Researcher: The target is 2-amino-4-hydroxy-6-hydroxymethyldihydropteridine pyrophosphokinase from Bacteroides graminisolvens.

Target sequence: MNTCIICLGSNDGREQNLQLARERLTEIYPSVRFSEAYLTAAEGLQNPSPFLNQVAVVHTRQTAHEVRATLKELEREAGRLPAHKQLEVIKLDADLLQFNDRVLKPADMQRSYVQRGMAQVMTNE

Starting antibody Fv, numbered sequentially along each chain: VH: QITLKESGPTLVKPTQTLTLTCTFSGFSLSDDNQVVSWIRQPPGKALEWLASILNNDIKGYNPSLKSRLTVTKDTSKNQVVLTMTNMDPVDTATYYCARTDLDGLGYWGQGTLVTVSS VL: DIQMTQSPSSLSTSVGDRVTITCRASQDIDDDLAWYQQKPGKAPKLLIYDASSLESGVASRFSGSGSGTDFTFTISSLQPEDVATYFCQQTGNKVPTFGQGTKLEIK

The two are predicted to dock like this:
Amino acid sequence: MNTCIICLGSNDGREQNLQLARERLTEIYPSVRFSEAYLTAAEGLQNPSPFLNQVAVVHTRQTAHEVRATLKELEREAGRLPAHKQLEVIKLDADLLQFNDRVLKPADMQRSYVQRGMAQVMTNE
Amino acid sequence: QITLKESGPTLVKPTQTLTLTCTFSGFSLSDDNQVVSWIRQPPGKALEWLASILNNDIKGYNPSLKSRLTVTKDTSKNQVVLTMTNMDPVDTATYYCARTDLDGLGYWGQGTLVTVSS
Amino acid sequence: DIQMTQSPSSLSTSVGDRVTITCRASQDIDDDLAWYQQKPGKAPKLLIYDASSLESGVASRFSGSGSGTDFTFTISSLQPEDVATYFCQQTGNKVPTFGQGTKLEIK
């Protein structure tokens, strides 16, 4: 079984899209646990909409590539368009931050809301 | 069937303001998650993204041109309008409007050539 | 901005030949890359999205591969109707940029 640390984020339809993500991840990964959601300010963006963020831990036999493909499909289900990057609109980001001992997104892992979320979900590991 | 069509002047003089209208059918900006984009192509050169507008009026602009660009919408008319100030001969290009779908820029207008000359 | 370097700039080959076109991004864009076909006087047509996914209604002889910075577009067996300019577009950041294009002709 592989342990995956995932970060969910949204600045457009925040509550609805995080709820969609939680429901879908629970269907796909029965072991999933979620942190509290954390509201953070948008910085360095033209779109001032704040982000709602949430950490999840998943245990799966999937490879890192298969997990990322699942998360990408989830982002598309939430209505992600390529053009959203030009608009600084995030319906849903679902990022694989860590796969087992392998940190895939080191800058993101250092964010305070990720560290707090990980502390909430990484019990009895 | 989704269609888009660009309209506006085909010749402008340097320093003038260009206004182009994209009229579309087969979708509405009253619907969620609808994005219309403006892209131009100078003759023989690469495409360049100009601006995008979302149905809830969130806008994005190419930073190199942002001070010259304004994009607006009129939902009741199924129109998106691009305004570009201080036109120069280097702005001569075919101007396209396009609708983004989940896969990318899947629906394009036919384009309109705008020539900027004295 | 992310620069897209496309190669070759032009290509002349025979019907039935395999065609390969590459794009290189100046920084990692994961798989956020699309391929378009543009015929003279026409708007671009989307062929490939997410580097390798075929757009609905597009012939199966078209394919794409790659991730990160190096991407390849392939026509497995060139047909007469495939004469066009082909270009990539990256959507890996907030300023999408396009390759300059590869003009494909038949000998």

Modeller: The structures and binding changes here are all computational predictions, not observations.

Researcher: The first round changes V to T at heavy position 35 and L to I at heavy position 102. V35 rests against target L81, A83 and L87, while L102 touches target G79 and L81 and makes a backbone hydrogen bond to R76. With these edits, would the antibody be a poorer binder?

Modeller: Yes, it is predicted to be poorer, so the start remains the running best. No reliable pose emerges. A hydroxyl at heavy 35 may suit that nonpolar patch badly, but the edits are not separated.

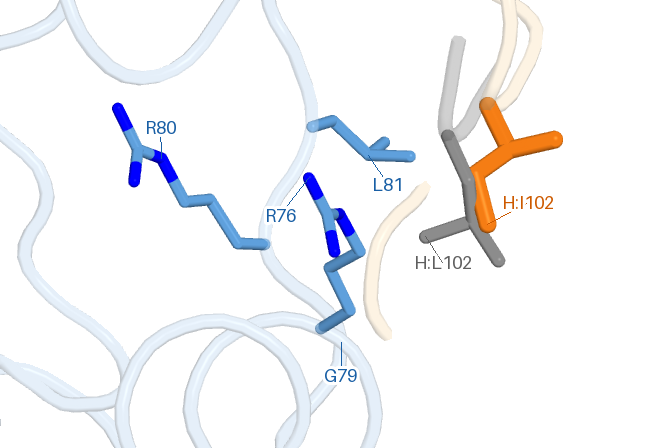
L to I at heavy position 102, with the old side chain gray, the new one orange, and target R76, G79, R80 and L81 blue. Here and below, any dashes link polar atoms that lie close in one sampled model; the text goes by what most predictions agree on, which may be fewer bonds.

Researcher: Now L to I at heavy position 102 comes with D to S at heavy position 32, where the aspartate forms a salt bridge with target K91. How does this change affinity?

Modeller: Predicted affinity stays about the same, and neither edit is kept. S32 has no stable contact, and I102 holds on only to target L81. Heavy S52 gains a hydrogen bond to target Q86, while heavy N33 and V35 lose contact with target L81, and N33 with H84. Isoleucine seems tolerable, which points to T35 as the earlier problem.

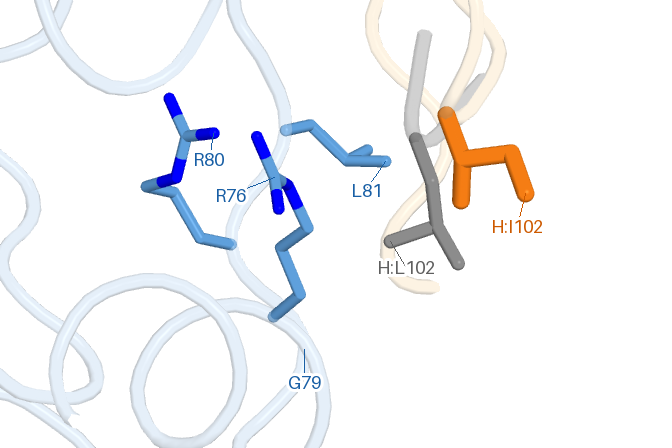
L to I at heavy position 102, beside target R76, G79, R80 and L81.

Researcher: Take N to Y at heavy position 33 and D to L at heavy position 103. N33 touches target L81 and hydrogen-bonds to H84 and the G79 backbone; D103 pairs with target R76. Do these edits make a weaker binder?

Modeller: Yes, weaker in the prediction, so both are dropped. The complex cannot be placed with confidence. Either edit could plausibly hurt, since each replaces a small polar partner with a more hydrophobic group.

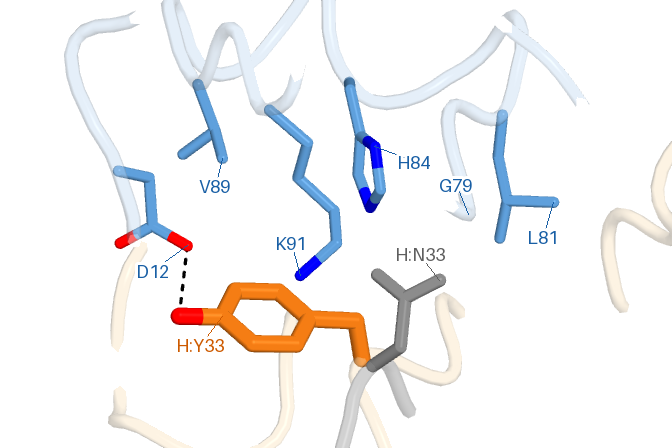
N to Y at heavy position 33, near target G79, L81, H84 and K91.

Researcher: Next are S to D at heavy position 52 and D to N at light position 32. The serine grazes target L87, and the aspartate forms salt bridges with target K72 and K85. Which binds more tightly, this variant or the running best?

Modeller: The running best is expected to, and it stays. Without a dependable pose, I can only infer a cost from putting charge beside a leucine, removing charge that complements the lysines, or both.

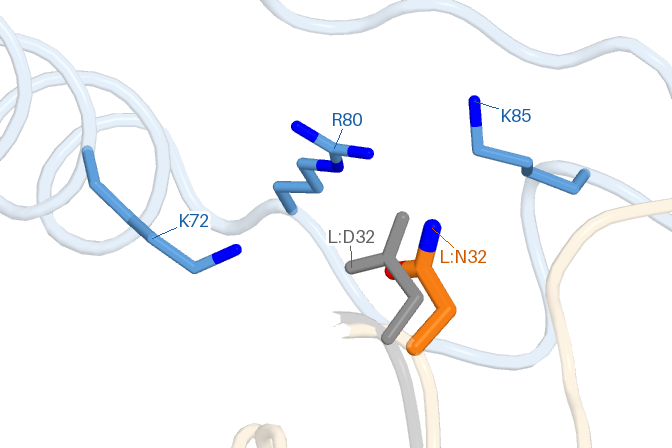
D to N at light position 32, with target K72, R80 and K85.

Researcher: Consider I to R at heavy position 58 with K to Q at light position 94. I58 lies against target L87 and V89, and K94 forms a salt bridge with target E88. Does this weaken binding?

Modeller: No, it greatly strengthens predicted binding, and this becomes the running best. R58 contacts target N47 and L87, hydrogen-bonds to the L87 backbone and pairs with E88. Q94 settles against target K85. Arginine likely fits because its long stem covers the leucine while its charged tip reaches polar partners, though this round does not isolate it.

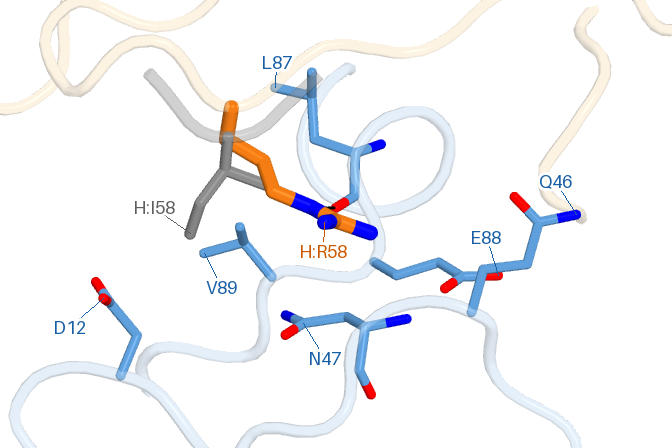
I to R at heavy position 58, among target N47, L87, E88 and V89.

Researcher: Suppose we change R to I at heavy position 58, replacing that partner of target N47, L87 and E88, and D to T at heavy position 101, which only skims target L81 and P82. Would the binder be poorer?

Modeller: Yes, poorer as modelled, so neither edit stays. I58 returns to target L87 and V89, and T101 remains peripheral. Heavy L54 and T100 gain contact with target V89 and L81, respectively, but that apparently cannot replace the arginine's polar bonds.

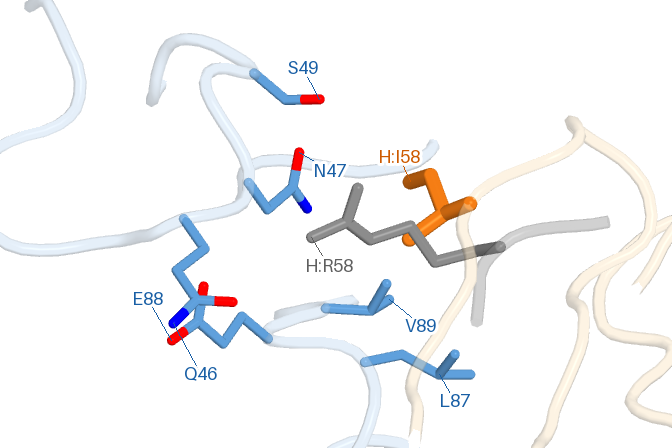
R to I at heavy position 58, with target N47, L87, E88 and V89.

Researcher: What about N to Y at heavy position 33 alone? The asparagine still meets target G79, L81 and H84. What happens to affinity?

Modeller: Computed affinity falls sharply, and N33 is retained. No trustworthy structure results, but here the loss belongs to a single edit. The ring is probably too large to reproduce the compact amide's hydrogen bonds.

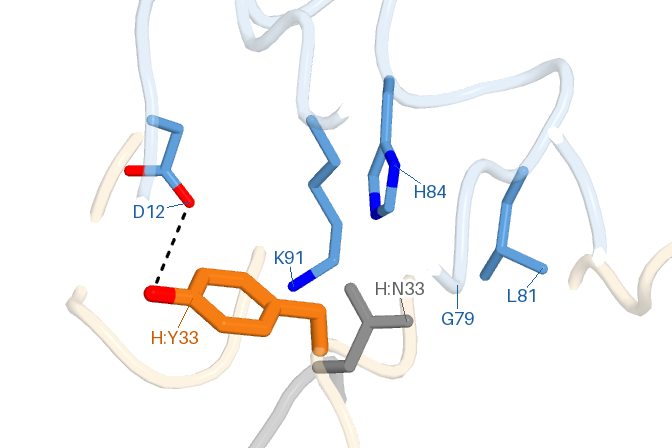
N to Y at heavy position 33, beside target G79, L81, H84 and K91.

Researcher: This round has D to T at heavy position 32 and L to I at heavy position 54. D32 pairs with target K91, and L54 brushes target L87 and V89. Is the binder weaker?

Modeller: No, predicted binding is about unchanged, and the running best stands. T32 loses the salt bridge, while I54 sits more snugly on target L87 and V89. Heavy N56 gains a hydrogen bond to target D12, heavy N33 rearranges against target H84, and heavy N33 and V35 leave target L81. The gains and losses may cancel.

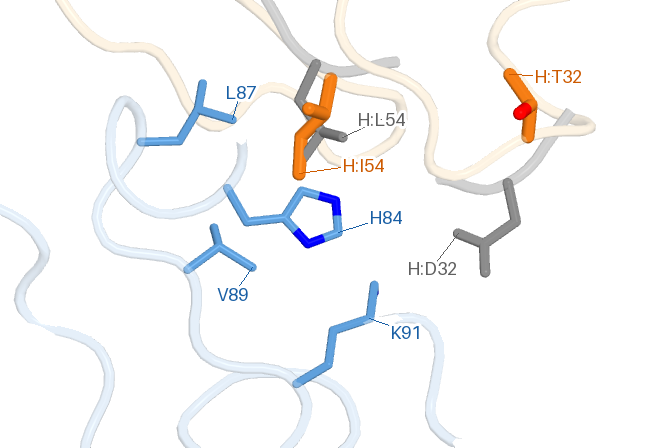
L to I at heavy position 54 and D to T at heavy position 32, with target H84, L87, V89 and K91.

Researcher: Try D to E at heavy position 32, again the partner of target K91, and G to Y at light position 92, whose backbone hydrogen-bonds to target K85. Does the variant or the running best bind more tightly?

Modeller: The prediction favors the running best, so both edits are discarded. Y92 keeps the backbone bond, but E32 finds no lasting partner despite its charge. Heavy N33 switches its hydrogen bond from target H84 to K91, and packing shifts around target G79, L81 and L87. That disturbance may be the cost, though either edit could cause it.

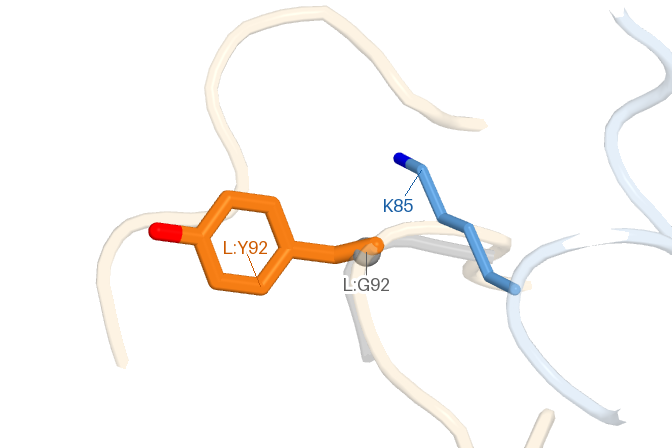
G to Y at light position 92, beside target K85.

Researcher: Now take N to A at light position 93 and Q to K at light position 94. N93 just reaches target K85, and Q94 leans against it. Does binding weaken?

Modeller: No, modelled binding strengthens, and both edits carry forward. A93 remains marginal, while K94 lies along target Q86 and E88 and forms a salt bridge with E88. The restored charge pair is a likely reason, although alanine may contribute.

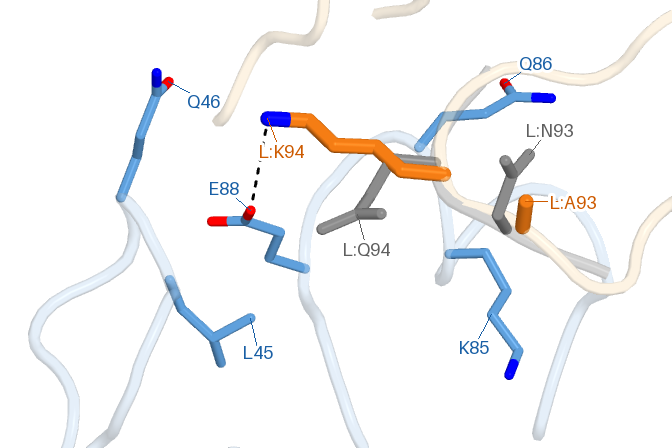
Q to K at light position 94 and N to A at light position 93, with target Q46, K85, Q86 and E88.

Researcher: Suppose we have G to K at light position 92 and K to N at light position 94. The glycine now only grazes target K85, and the lysine engages target Q86 and E88. Would that be a poorer binder?

Modeller: Yes, a poorer one is predicted, and the running best holds. K92 makes a backbone hydrogen bond to target K85, and N94 touches K85 instead of Q86 and E88. Losing the salt bridge may hurt, as may adding positive charge near a target lysine.

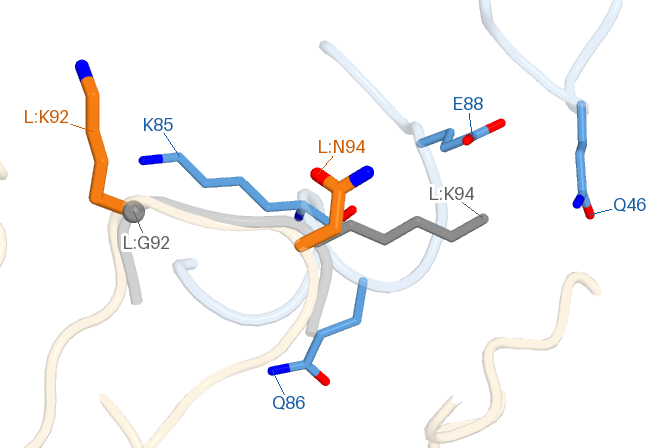
K to N at light position 94 and G to K at light position 92, with target Q46, K85, Q86 and E88.

Researcher: Next come D to S at heavy position 31, which has no consistent target contact, and R to I at heavy position 58, which holds target N47, L87 and E88. How does affinity respond?

Modeller: Predicted affinity drops a long way, so neither is kept. I58 touches only target L87. Heavy N33 loses its hold on target G79, L81 and H84, although light D50 gains a salt bridge with target R76. Both rounds that remove the arginine fare worse, suggesting it matters, but S31 could also unsettle the loop carrying N33.

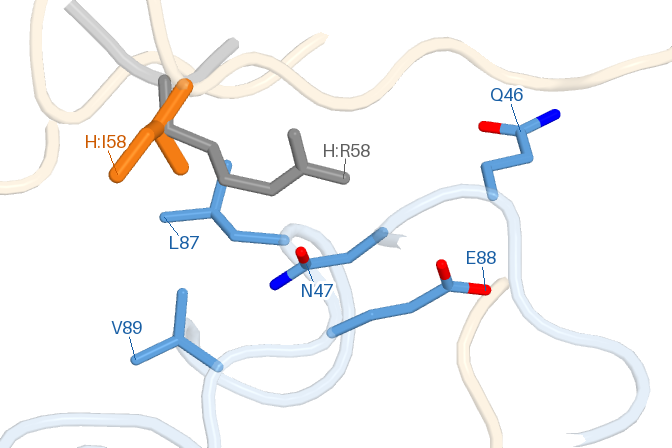
R to I at heavy position 58, near target N47, L87, E88 and V89.

Researcher: Take D to T at heavy position 101 by itself. The aspartate makes only glancing contact with target L81 and P82. Does this make a weaker binder?

Modeller: No, a stronger one by prediction, and it becomes the running best. T101 touches the same residues just as lightly, so contacts do not explain the gain. The result does suggest that I58 caused the loss when the two came together.

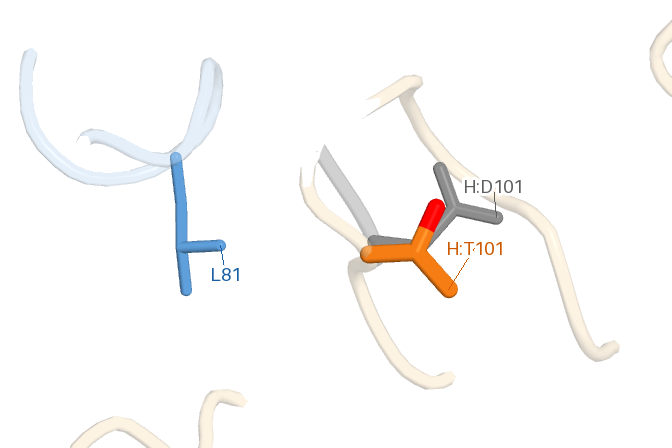
D to T at heavy position 101, beside target L81.

Researcher: Consider T to A at heavy position 100 and G to W at light position 92. T100 rests on target A83, and G92 skims target K85. Which binds more tightly, this or the running best?

Modeller: The variant is predicted to, so both edits are adopted. A100 lightly touches target L81 and A83, and W92 makes a backbone hydrogen bond to target K85. Heavy L102 gains packing against target R76, and light K94 gains a hydrogen bond to target Q46 and contact with Q86. Heavy W49 loses its hydrogen bond to Q86. The loops may seat better overall, but neither edit can take sole credit.

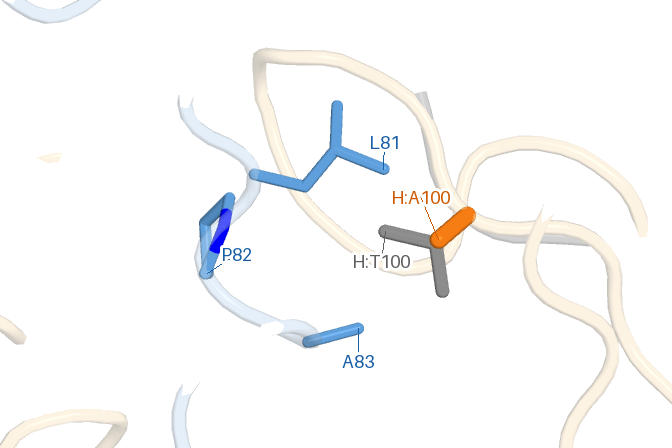
T to A at heavy position 100, with target L81, P82 and A83.

Researcher: What of D to N at heavy position 32 and T to N at light position 91? D32 now hardly reaches target K91, and T91 sits against target P82. Is binding weakened?

Modeller: No, computed binding looks unaffected, and the running best stays. Heavy N32 has no persistent contact. N91 keeps target P82 and adds a backbone hydrogen bond to K85, with no evident net benefit.

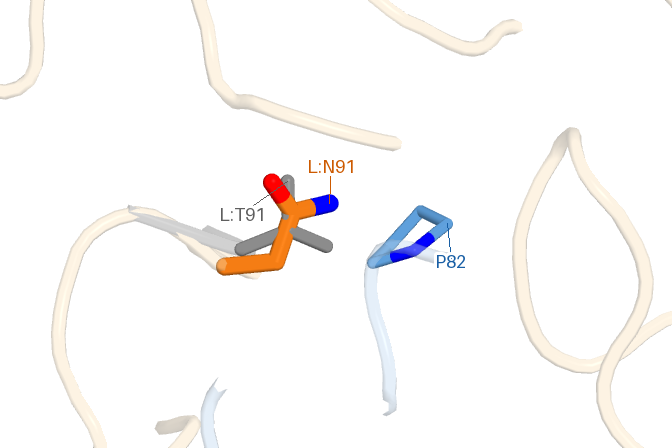
T to N at light position 91, beside target P82.

Researcher: Which design is best overall?

Modeller: It carries heavy R58, A100 and T101 with light W92 and A93, and light 94 is lysine as at the start. It is predicted to bind far better than the starting antibody, with a confidently modelled interface.

Its sequence: VH: QITLKESGPTLVKPTQTLTLTCTFSGFSLSDDNQVVSWIRQPPGKALEWLASILNNDRKGYNPSLKSRLTVTKDTSKNQVVLTMTNMDPVDTATYYCARATLDGLGYWGQGTLVTVSS VL: DIQMTQSPSSLSTSVGDRVTITCRASQDIDDDLAWYQQKPGKAPKLLIYDASSLESGVASRFSGSGSGTDFTFTISSLQPEDVATYFCQQTWAKVPTFGQGTKLEIK

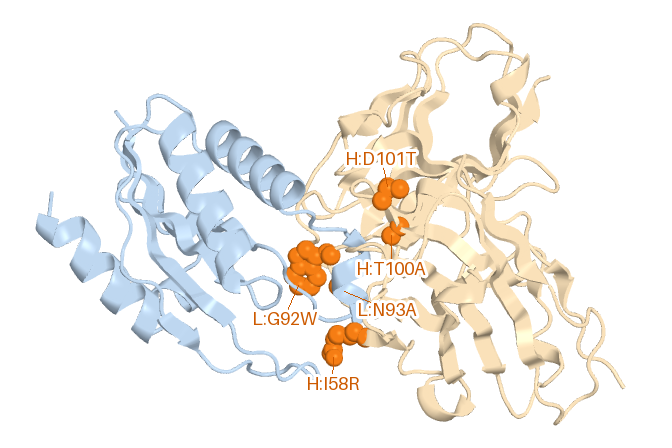
The whole final complex, with the target pale blue, the binder pale orange and side chains that differ from the start as orange spheres.

Researcher: What does this target want from a binder?

Modeller: The predictions favor a nonpolar center bordered by matched charges. Heavy V35 and L102 cover the patch around target L81, and a small amide at heavy 33 bonds to target G79 and H84. Heavy W49 and S52 and light P96 meet target Q86. On one side, acidic heavy D103 faces target R76, while light D31, D32 and D50 face target K72. On the other, long basic side chains are preferred: heavy R58 against target N47 and L87, and light K94 paired with target E88.

They also favor threonine over aspartate at heavy 101, and heavy A100 together with light W92. The salt bridge from heavy 32 appears dispensable. The clearest things to avoid are tyrosine at heavy 33 and isoleucine at heavy 58. With less certainty, because the edits come paired, the predictions disfavor threonine at heavy 35, aspartate at heavy 52, and removing the charge at light 32.